# Side-chain swaps in a minibinder against a TetR family regulator

The target was a TetR family transcriptional regulator from Anaerostipes.

Target sequence: MKKREDLRVVKTKANLKRVLKKLLRKKPIRKITVTELAREAVINKGTFYLHYSDIYDLYEEVILEHIEGTLGNLDYYMEFFTNPKMFVKKFLEDFDFGRLEKTFPYLHEDEHKLPLPLIVTNTLSERLMSTGLLEDTMKNKVKLTVAISCITEPFIQMREEADLICEIAGEVISNMF

Starting binder: LVELLASASSSDFWDLQRALYRGMYRRQRGGDDDDDDVNDVVAPFVDAGMTIDDFHSEMLRSNIELLLQLQQQ

Computed backbone of the complex, before any changes:
């Protein structure tokens, strides 16, 4: 929320995220406690609660930051508009569940289930709007959101059909913009 | 839900969606929610027993419906 965070707060949050990522490689979020996290981060539990309500708040931030970082490293956003099929193909190669599962092997055991397709859709749509290639209107934002959903929703359920997803999503995007 | 999305300013569109799914995620696990307005919007869904998957589907439906409304303008 606050625009300008204290450097100490930034360092504390970065440490907590690093330690939580480390623990998430070994076990699912439901098996990680604030007590364990605080011990591994060499802080007291009170310090954790200054920043987060519970372990799942930190977990959400870690997952979101990873997705945002992955999407921020893409360098082919122009192709969304000029060659949508190629955009979808590159996106599905760069962002698949196999790569996410290497970083977070127990992601599927989150009993409360972060809405990953929605998170990815909103993040990617926002980055596409930020290119300046579309007029910044509500209609175009909604169009982007729906168009990107055509990639992310089937990818979750039909990941073995990447070629089909590329063909259909590419055609949908070409006809919408 | 469509009415809420339709009433949002263009600049807030994705921020609103993020706040709503964050609110659902926190409320589903019984956690502390940080904004009373978000809590008020998501509470009926949680009280109705809606899972985050159900909310995800409702958000998708709402975005599609909003697009159809905007296309007819």
């Amino acid at each position: 929320m606050k625009k300008r965070e204290d450097l100490r707060v930034v360092k504390t949050k970065a440490n907590l995220k690093r330690v939580l990522k480390k623990l998430l490689r070994k076990k699912p979020i439901r098996k990680i406690t604030v007590t364990e996290l605080a011990r591994e981060a060499v802080i007291n539990k009170g310090t954790f609660y200054l920043h987060y309500s519970d372990i799942y708040d930190l977990y959400e931030e870690v997952i979101l930051e990873h997705i945002e970082g992955t999407l921020g490293n893409l360098d082919y956003y122009m192709e969304f508009f000029t060659n949508p099929k190629m955009f979808v193909k590159k996106f599905l190669e760069d962002f698949d569940f196999g790569r996410l599962e290497k970083t977070f092997p127990y992601l599927h055991e989150d009993e409360h289930k972060l809405p990953l397709p929605l998170i990815v859709t909103n993040t990617l749509s926002e980055r596409l709007m930020s290119t300046g290639l579309l007029e910044d209107t509500m209609k175009n934002k909604v169009k982007l959101t729906v168009a990107i959903s055509c990639i992310t929703e089937p990818f979750i359920q039909m990941r073995e059909e990447a070629d089909l997803i590329c063909e259909i999503a590419g055609e949908v995007i070409s006809n919408m913009f | 839900l469509v009415e809420l999305l339709a009433s949002a300013s263009s600049s807030d569109f994705w921020d609103l969606q993020r706040a709503l799914y964050r609110g659902m995620y926190r409320r589903q696990r019984g956690g502390d929610d940080d904004d009373d307005d978000v809590n008020d919007v998501v509470a009926p869904f949680v009280d109705a027993g809606m899972t985050i998957d159900d909310f995800h589907s409702e958000m998708l439906r709402s975005n599609i419906e909003l697009l159809l409304q905007l296309q007819q303008q």

All structures and outcomes were computed, and none was measured by experiment.

1. The first variant made two swaps in binder helix 4, H56Q and Q71E. H56 had touched target P117 and L118 and hydrogen-bonded to E153, while Q71 had hydrogen-bonded to target K139. The variant came out ahead in the prediction and became the template, the best design so far. Q56 exchanged the E153 bond for contact with P115, and E71 formed a salt bridge with K139. That charge pairing plausibly helped, although neither swap was tested alone.

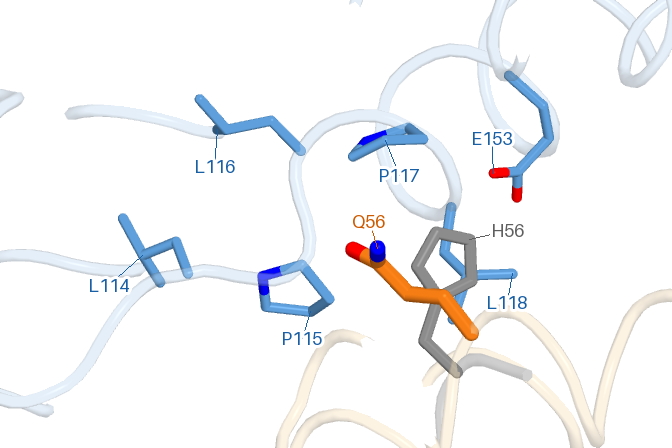
H56Q beside target P115, P117, L118 and E153, with the old side chain gray, the new one orange and target residues blue. These views use one predicted model apiece and draw its polar contacts as dashes; the description keeps to bonds found in a majority of the models.

2. Q17N and Y25F fell in helix 2, where Q17 had grazed target N122 and T145, and Y25 had rested against target Y56, E60 and H112 to L114. The pair was predicted to be neutral, and the template stood. N17 still grazed N122, and F25 kept every contact but Y56, suggesting that the hydroxyl was dispensable.

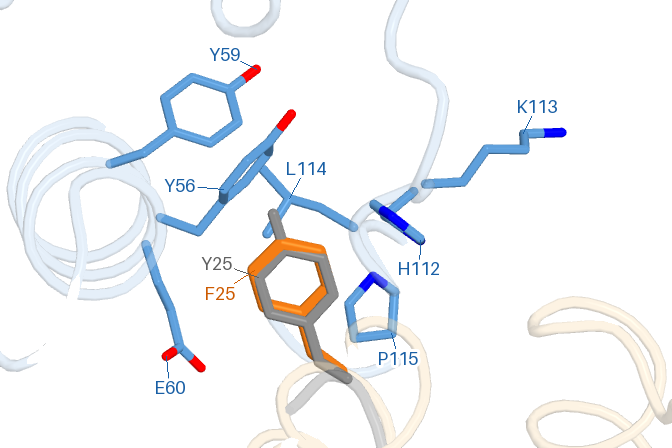
Y25F among target Y56, E60 and H112 to L114.

3. Y21K, Y25R and Q56Y came next. Y21 had covered target P115, L118, I119 and N122, Y25 the patch around H112, and Q56 target P115, P117 and L118. This variant greatly underperformed in silico. R25 paired with target D57 and E60 but left H112 to L114, K21 lost I119 and N122, and the new tyrosine lost P117. Salt bridges apparently could not replace broad aromatic packing.

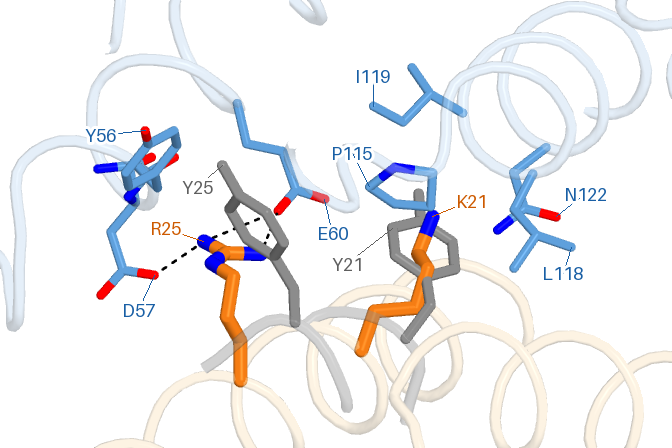
Y25R and Y21K near target D57, E60, P115 and L118.

4. In helix 4, M59F and L67A replaced residues lying against target L118 and against target V142 and K143, respectively. The swaps were predicted to impair binding. F59 still met L118, but A67 only brushed V142, so lost hydrophobic contact was the likelier cause.

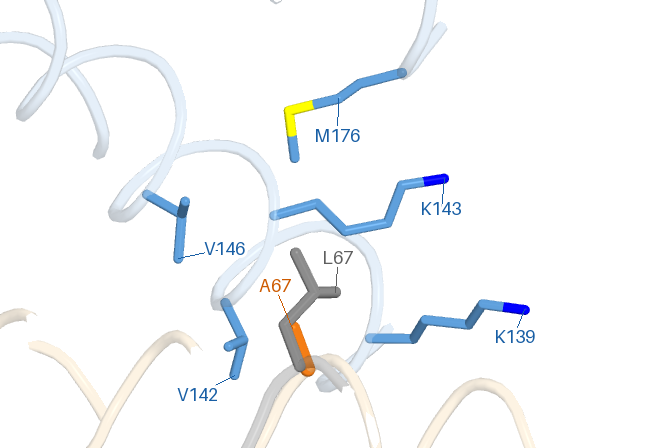
L67A facing target V142, K143 and V146.

5. R26I altered a helix 2 arginine paired with target D57, and I52G a helix 4 residue touching target P115. The variant came out behind in the prediction. I26 had no lasting partner and G52 scarcely reached P115. Binder R22 took up D57 as R29 released it. The lost charge, the lost packing or glycine's poor helix propensity could each have contributed.

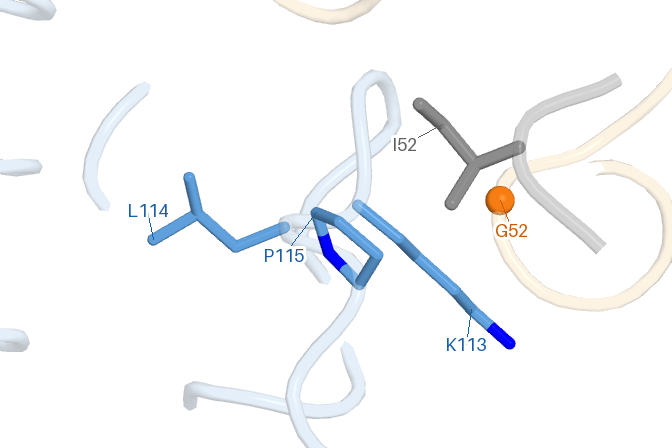
I52G next to target K113 to P115.

6. W14F was combined with Y25R and I52A. In helix 2, W14 had lain against target N122, S125, E126, M129 and K141 and hydrogen-bonded to T145; Y25 had contacted the H112 patch, and I52 target P115. The combination was predicted to be deleterious. F14 kept the packing but lost the T145 bond. R25 bonded to target E60 and the nearby loop backbone but left Y56, and A52 lost P115. Poorer packing at binder positions 25 and 52 may have outweighed the new polar bonds.

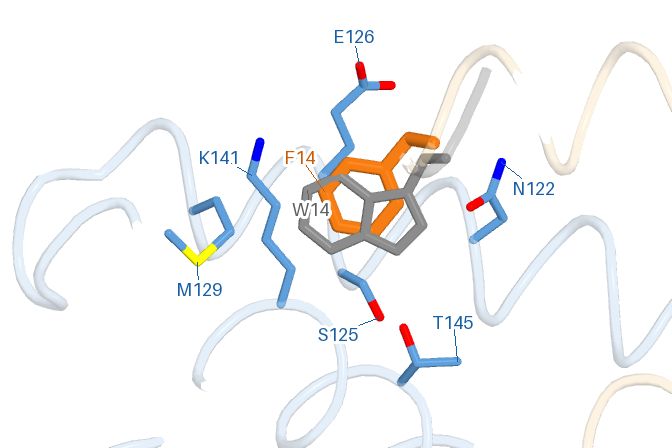
W14F amid target N122, S125, E126, M129, K141 and T145.

7. L67F and L70D changed the end of helix 4, where L67 had touched target V142 and K143, and L70 target M138, K139 and V142. The prediction put this variant far behind. F67 shifted toward V146 and M176, D70 kept only K139, and binder E71 lost its salt bridge. Both new residues left V142, which probably needed nonpolar cover.

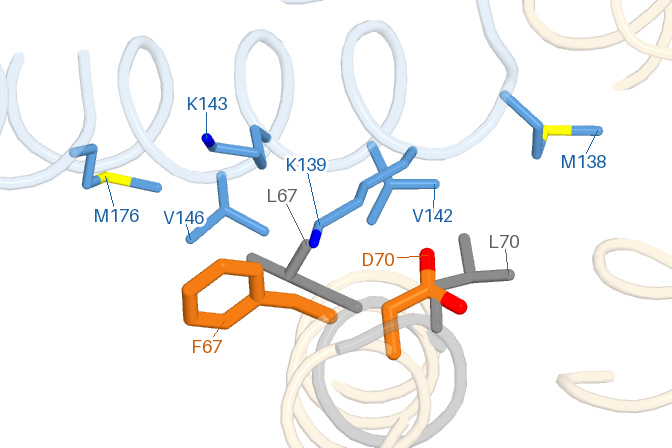
L67F and L70D around target M138, K139, V142, V146 and M176.

8. L5I, F13Y and L66D spanned helices 1, 2 and 4. L5 had skimmed target M138, F13 had contacted M138, K141 and V142, and L66 had leaned on V142. In silico, the variant underperformed. I5 and Y13 preserved their contacts, whereas D66 had no stable partner, again suggesting that aspartate was ill suited to the V142 surface.

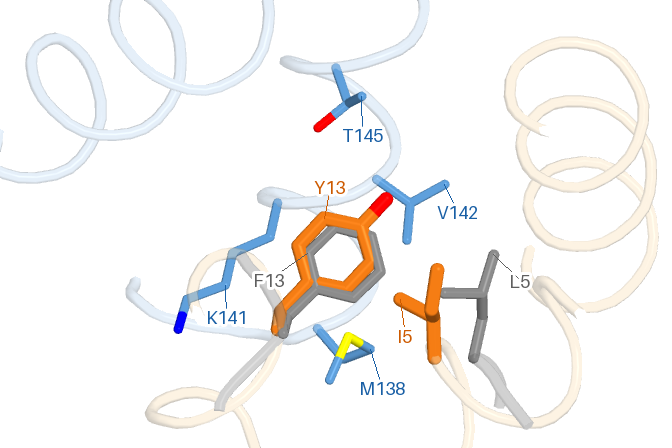
F13Y and L5I by target M138, K141 and V142.

9. W14F returned with G31L. W14 had occupied the site between target N122 and K141, and loop residue G31 had made no persistent contact. Binding was predicted to improve, and this variant became the template. F14 retained the packing, while L31 lightly touched target S53 and D54. Binder S10 gained a hydrogen bond to the target's M138 backbone, and binder Q17 one to N122. The smaller ring may have let its neighbors settle closer, though its effect was not separated from that of G31L.

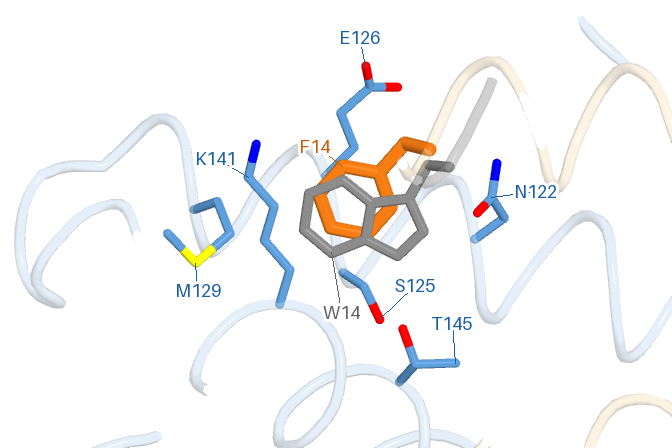
W14F between target N122, E126, M129 and K141.

10. The next variant carried Y25F, L67A and L70D. Y25 had packed on the H112 patch, and the two leucines together on target M138, K139, V142, K143 and V146. It was predicted to be strongly deleterious. F25 kept all its contacts, but A67 and D70 hardly reached the target, and the salt bridge from binder E71 disappeared. Loss of the leucines was the probable cause.

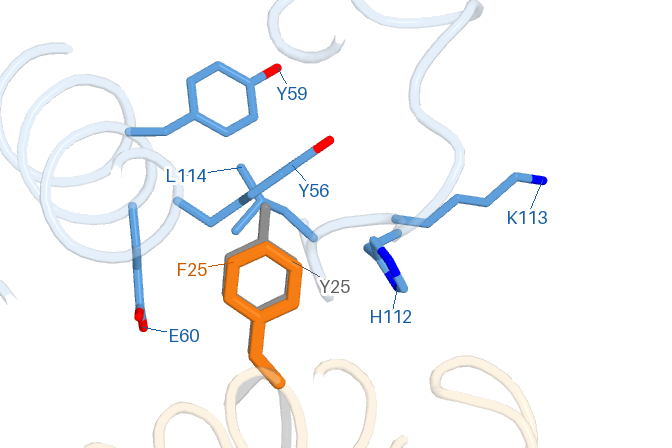
Y25F against target Y56, E60 and H112 to L114.

11. Y25F was then paired with R29N, also in helix 2. Y25 had occupied its usual patch, while R29 had formed salt bridges with target D54 and D57 and touched Y56 and H112. Predicted binding was essentially unchanged, so the template remained. F25 exchanged H112 for Y59 and P115, and N29 kept only Y56. Binder R22 and R26 took over D57 and D54, respectively, which may have compensated.

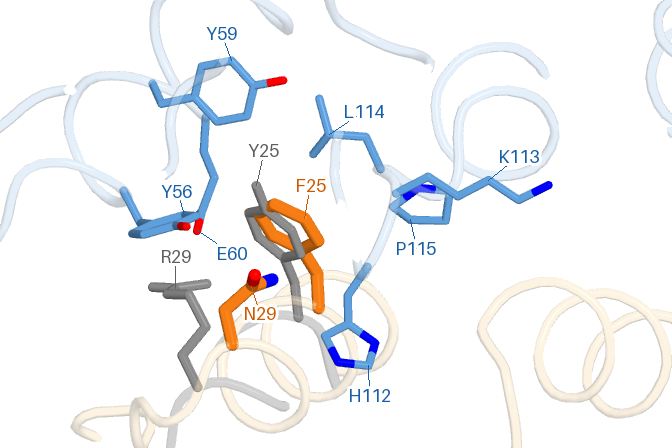
Y25F and R29N near target Y56, Y59, E60 and H112 to P115.

12. F14H, Q28N and I52R followed. F14 had filled the site containing target M129, Q28 in helix 2 had grazed target H112 and K113, and I52 had touched K113 and P115. The variant fell far behind in the prediction. H14 hydrogen-bonded to S125 but lost M129, N28 made no regular contact, and R52 lost P115. Binder Y21 also withdrew from I119 and N122. The polar replacements seemed to erode packing at several sites.

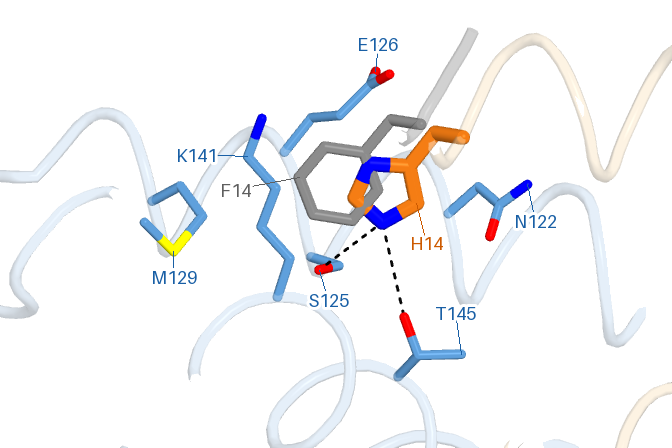
F14H with target N122, S125, E126, M129 and K141.

13. D15Q, Q17N and Y25F all lay in helix 2. D15 had sat near the like-charged target E126, Q17 had hydrogen-bonded to target N122, and Y25 had covered the H112 patch. This variant outperformed the template in silico and replaced it. Q15 made no steady contact, N17 kept the bond, and F25 added P115. Binder R18 moved from target E126 to E60 and L64. Because the other two swaps had been neutral on an earlier template, relief of charge repulsion by D15Q was the likeliest explanation.

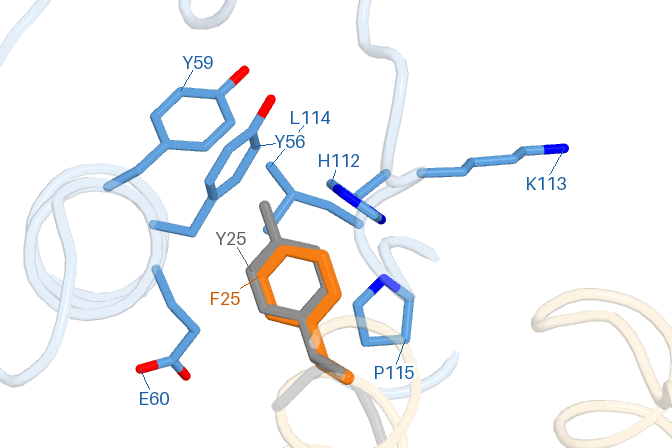
Y25F alongside target Y56, E60 and H112 to P115.

14. R26A and L70A shortened the residues that had paired with target D57 and covered target M138, K139 and V142, respectively. The prediction found the pair deleterious. A26 lost its contact and A70 retained only K139. As in variant 5, binder R22 took up D57 while R29 released it. Either truncation could have been responsible.

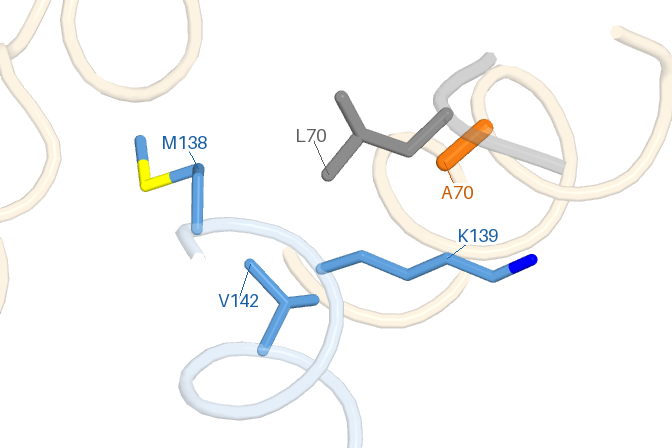
L70A opposite target M138, K139 and V142.

15. S10T and L31H were made together. S10, in helix 2, had hydrogen-bonded to target M138 and K141, and L31 had brushed target S53 and D54. The variant underperformed in silico. H31 gained a hydrogen bond to D54, but T10 shifted toward D136 and T137, losing M138 and one bond to K141. The branched threonine may have fitted less well than serine.

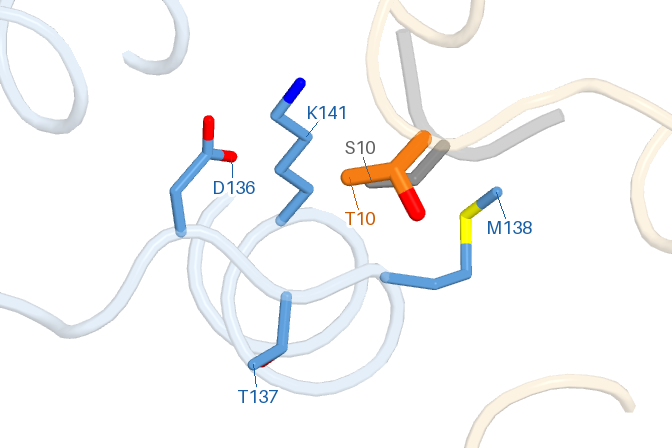
S10T near target D136, T137, M138 and K141.

16. S10T recurred with F13Y and L60Q. S10 and F13 had both contacted target M138 and K141, F13 also V142, and L60 in helix 4 had packed against target V146 and S149. Together they were predicted to impair binding. T10 again left M138, Y13 hydrogen-bonded to T145, and Q60 bonded to S149 but lost V146. The added bonds apparently did not offset the lost contacts.

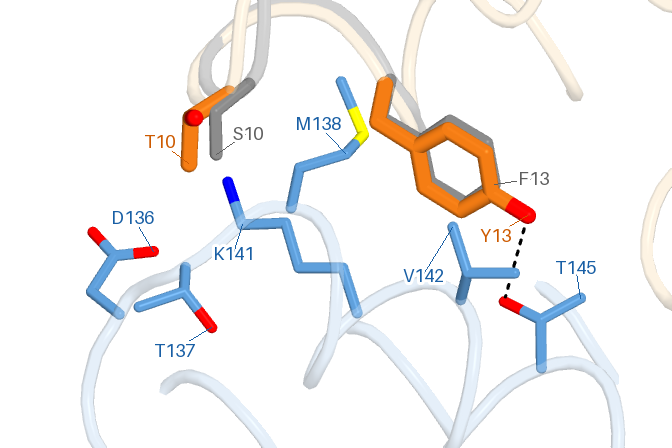
F13Y and S10T beside target M138, K141, V142 and T145.

17. I52T and S57R lay in helix 4, where I52 had touched target P115 and S57 had no consistent partner. The outcome was predicted to be neutral, leaving the template in place. T52 kept P115 and hydrogen-bonded to the K113 backbone, while R57 remained unengaged. Unlike glycine, alanine or arginine, threonine shares isoleucine's branching, which may have preserved the fit.

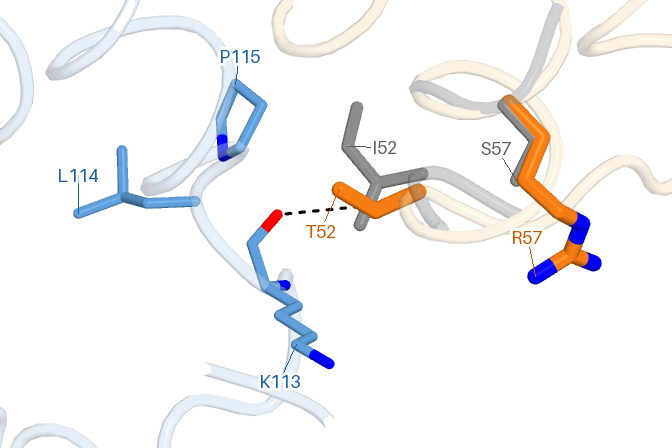
I52T and S57R with target K113 to P115.

The best design was variant 13, which came out far ahead of the start in the prediction and had a confidently modelled interface. It carried W14F, D15Q, Q17N, Y25F, G31L, H56Q and Q71E.

Final binder: LVELLASASSSDFFQLNRALYRGMFRRQRGLDDDDDDVNDVVAPFVDAGMTIDDFQSEMLRSNIELLLQLEQQ

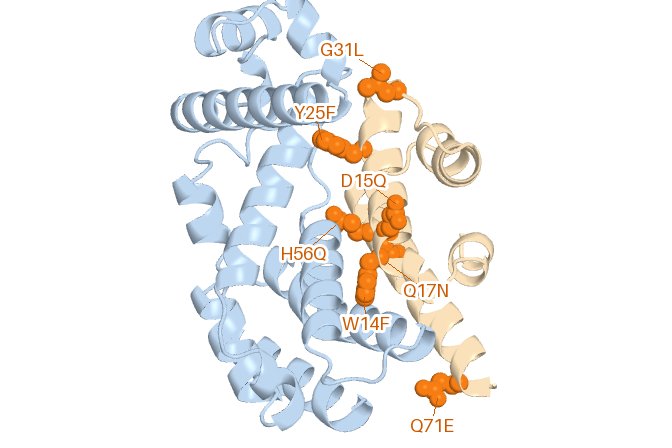
The final complex, with the target pale blue, the binder pale orange and side chains differing from the start as orange spheres.

Although the swaps were always tested in groups, the predictions favored an interface carried by nonpolar packing from helices 2 and 4. Aromatic rings suited binder positions 13, 14, 21 and 25, with phenylalanine sufficient at 14 and 25. Leucines at binder positions 60, 66, 67 and 70 covered the target surface from M138 to S149, and isoleucine or threonine at 52 held target P115.

Among polar residues, the predictions favored serine at binder position 10, an uncharged residue at 15 near target E126, arginine at 26 facing target D57, and glutamate at 71 facing target K139, introduced alongside glutamine at 56. They disfavored aspartate or alanine in place of the leucines around target V142, and positive charges in place of the rings at binder positions 21 and 25. New polar bonds generally did not make up for lost packing.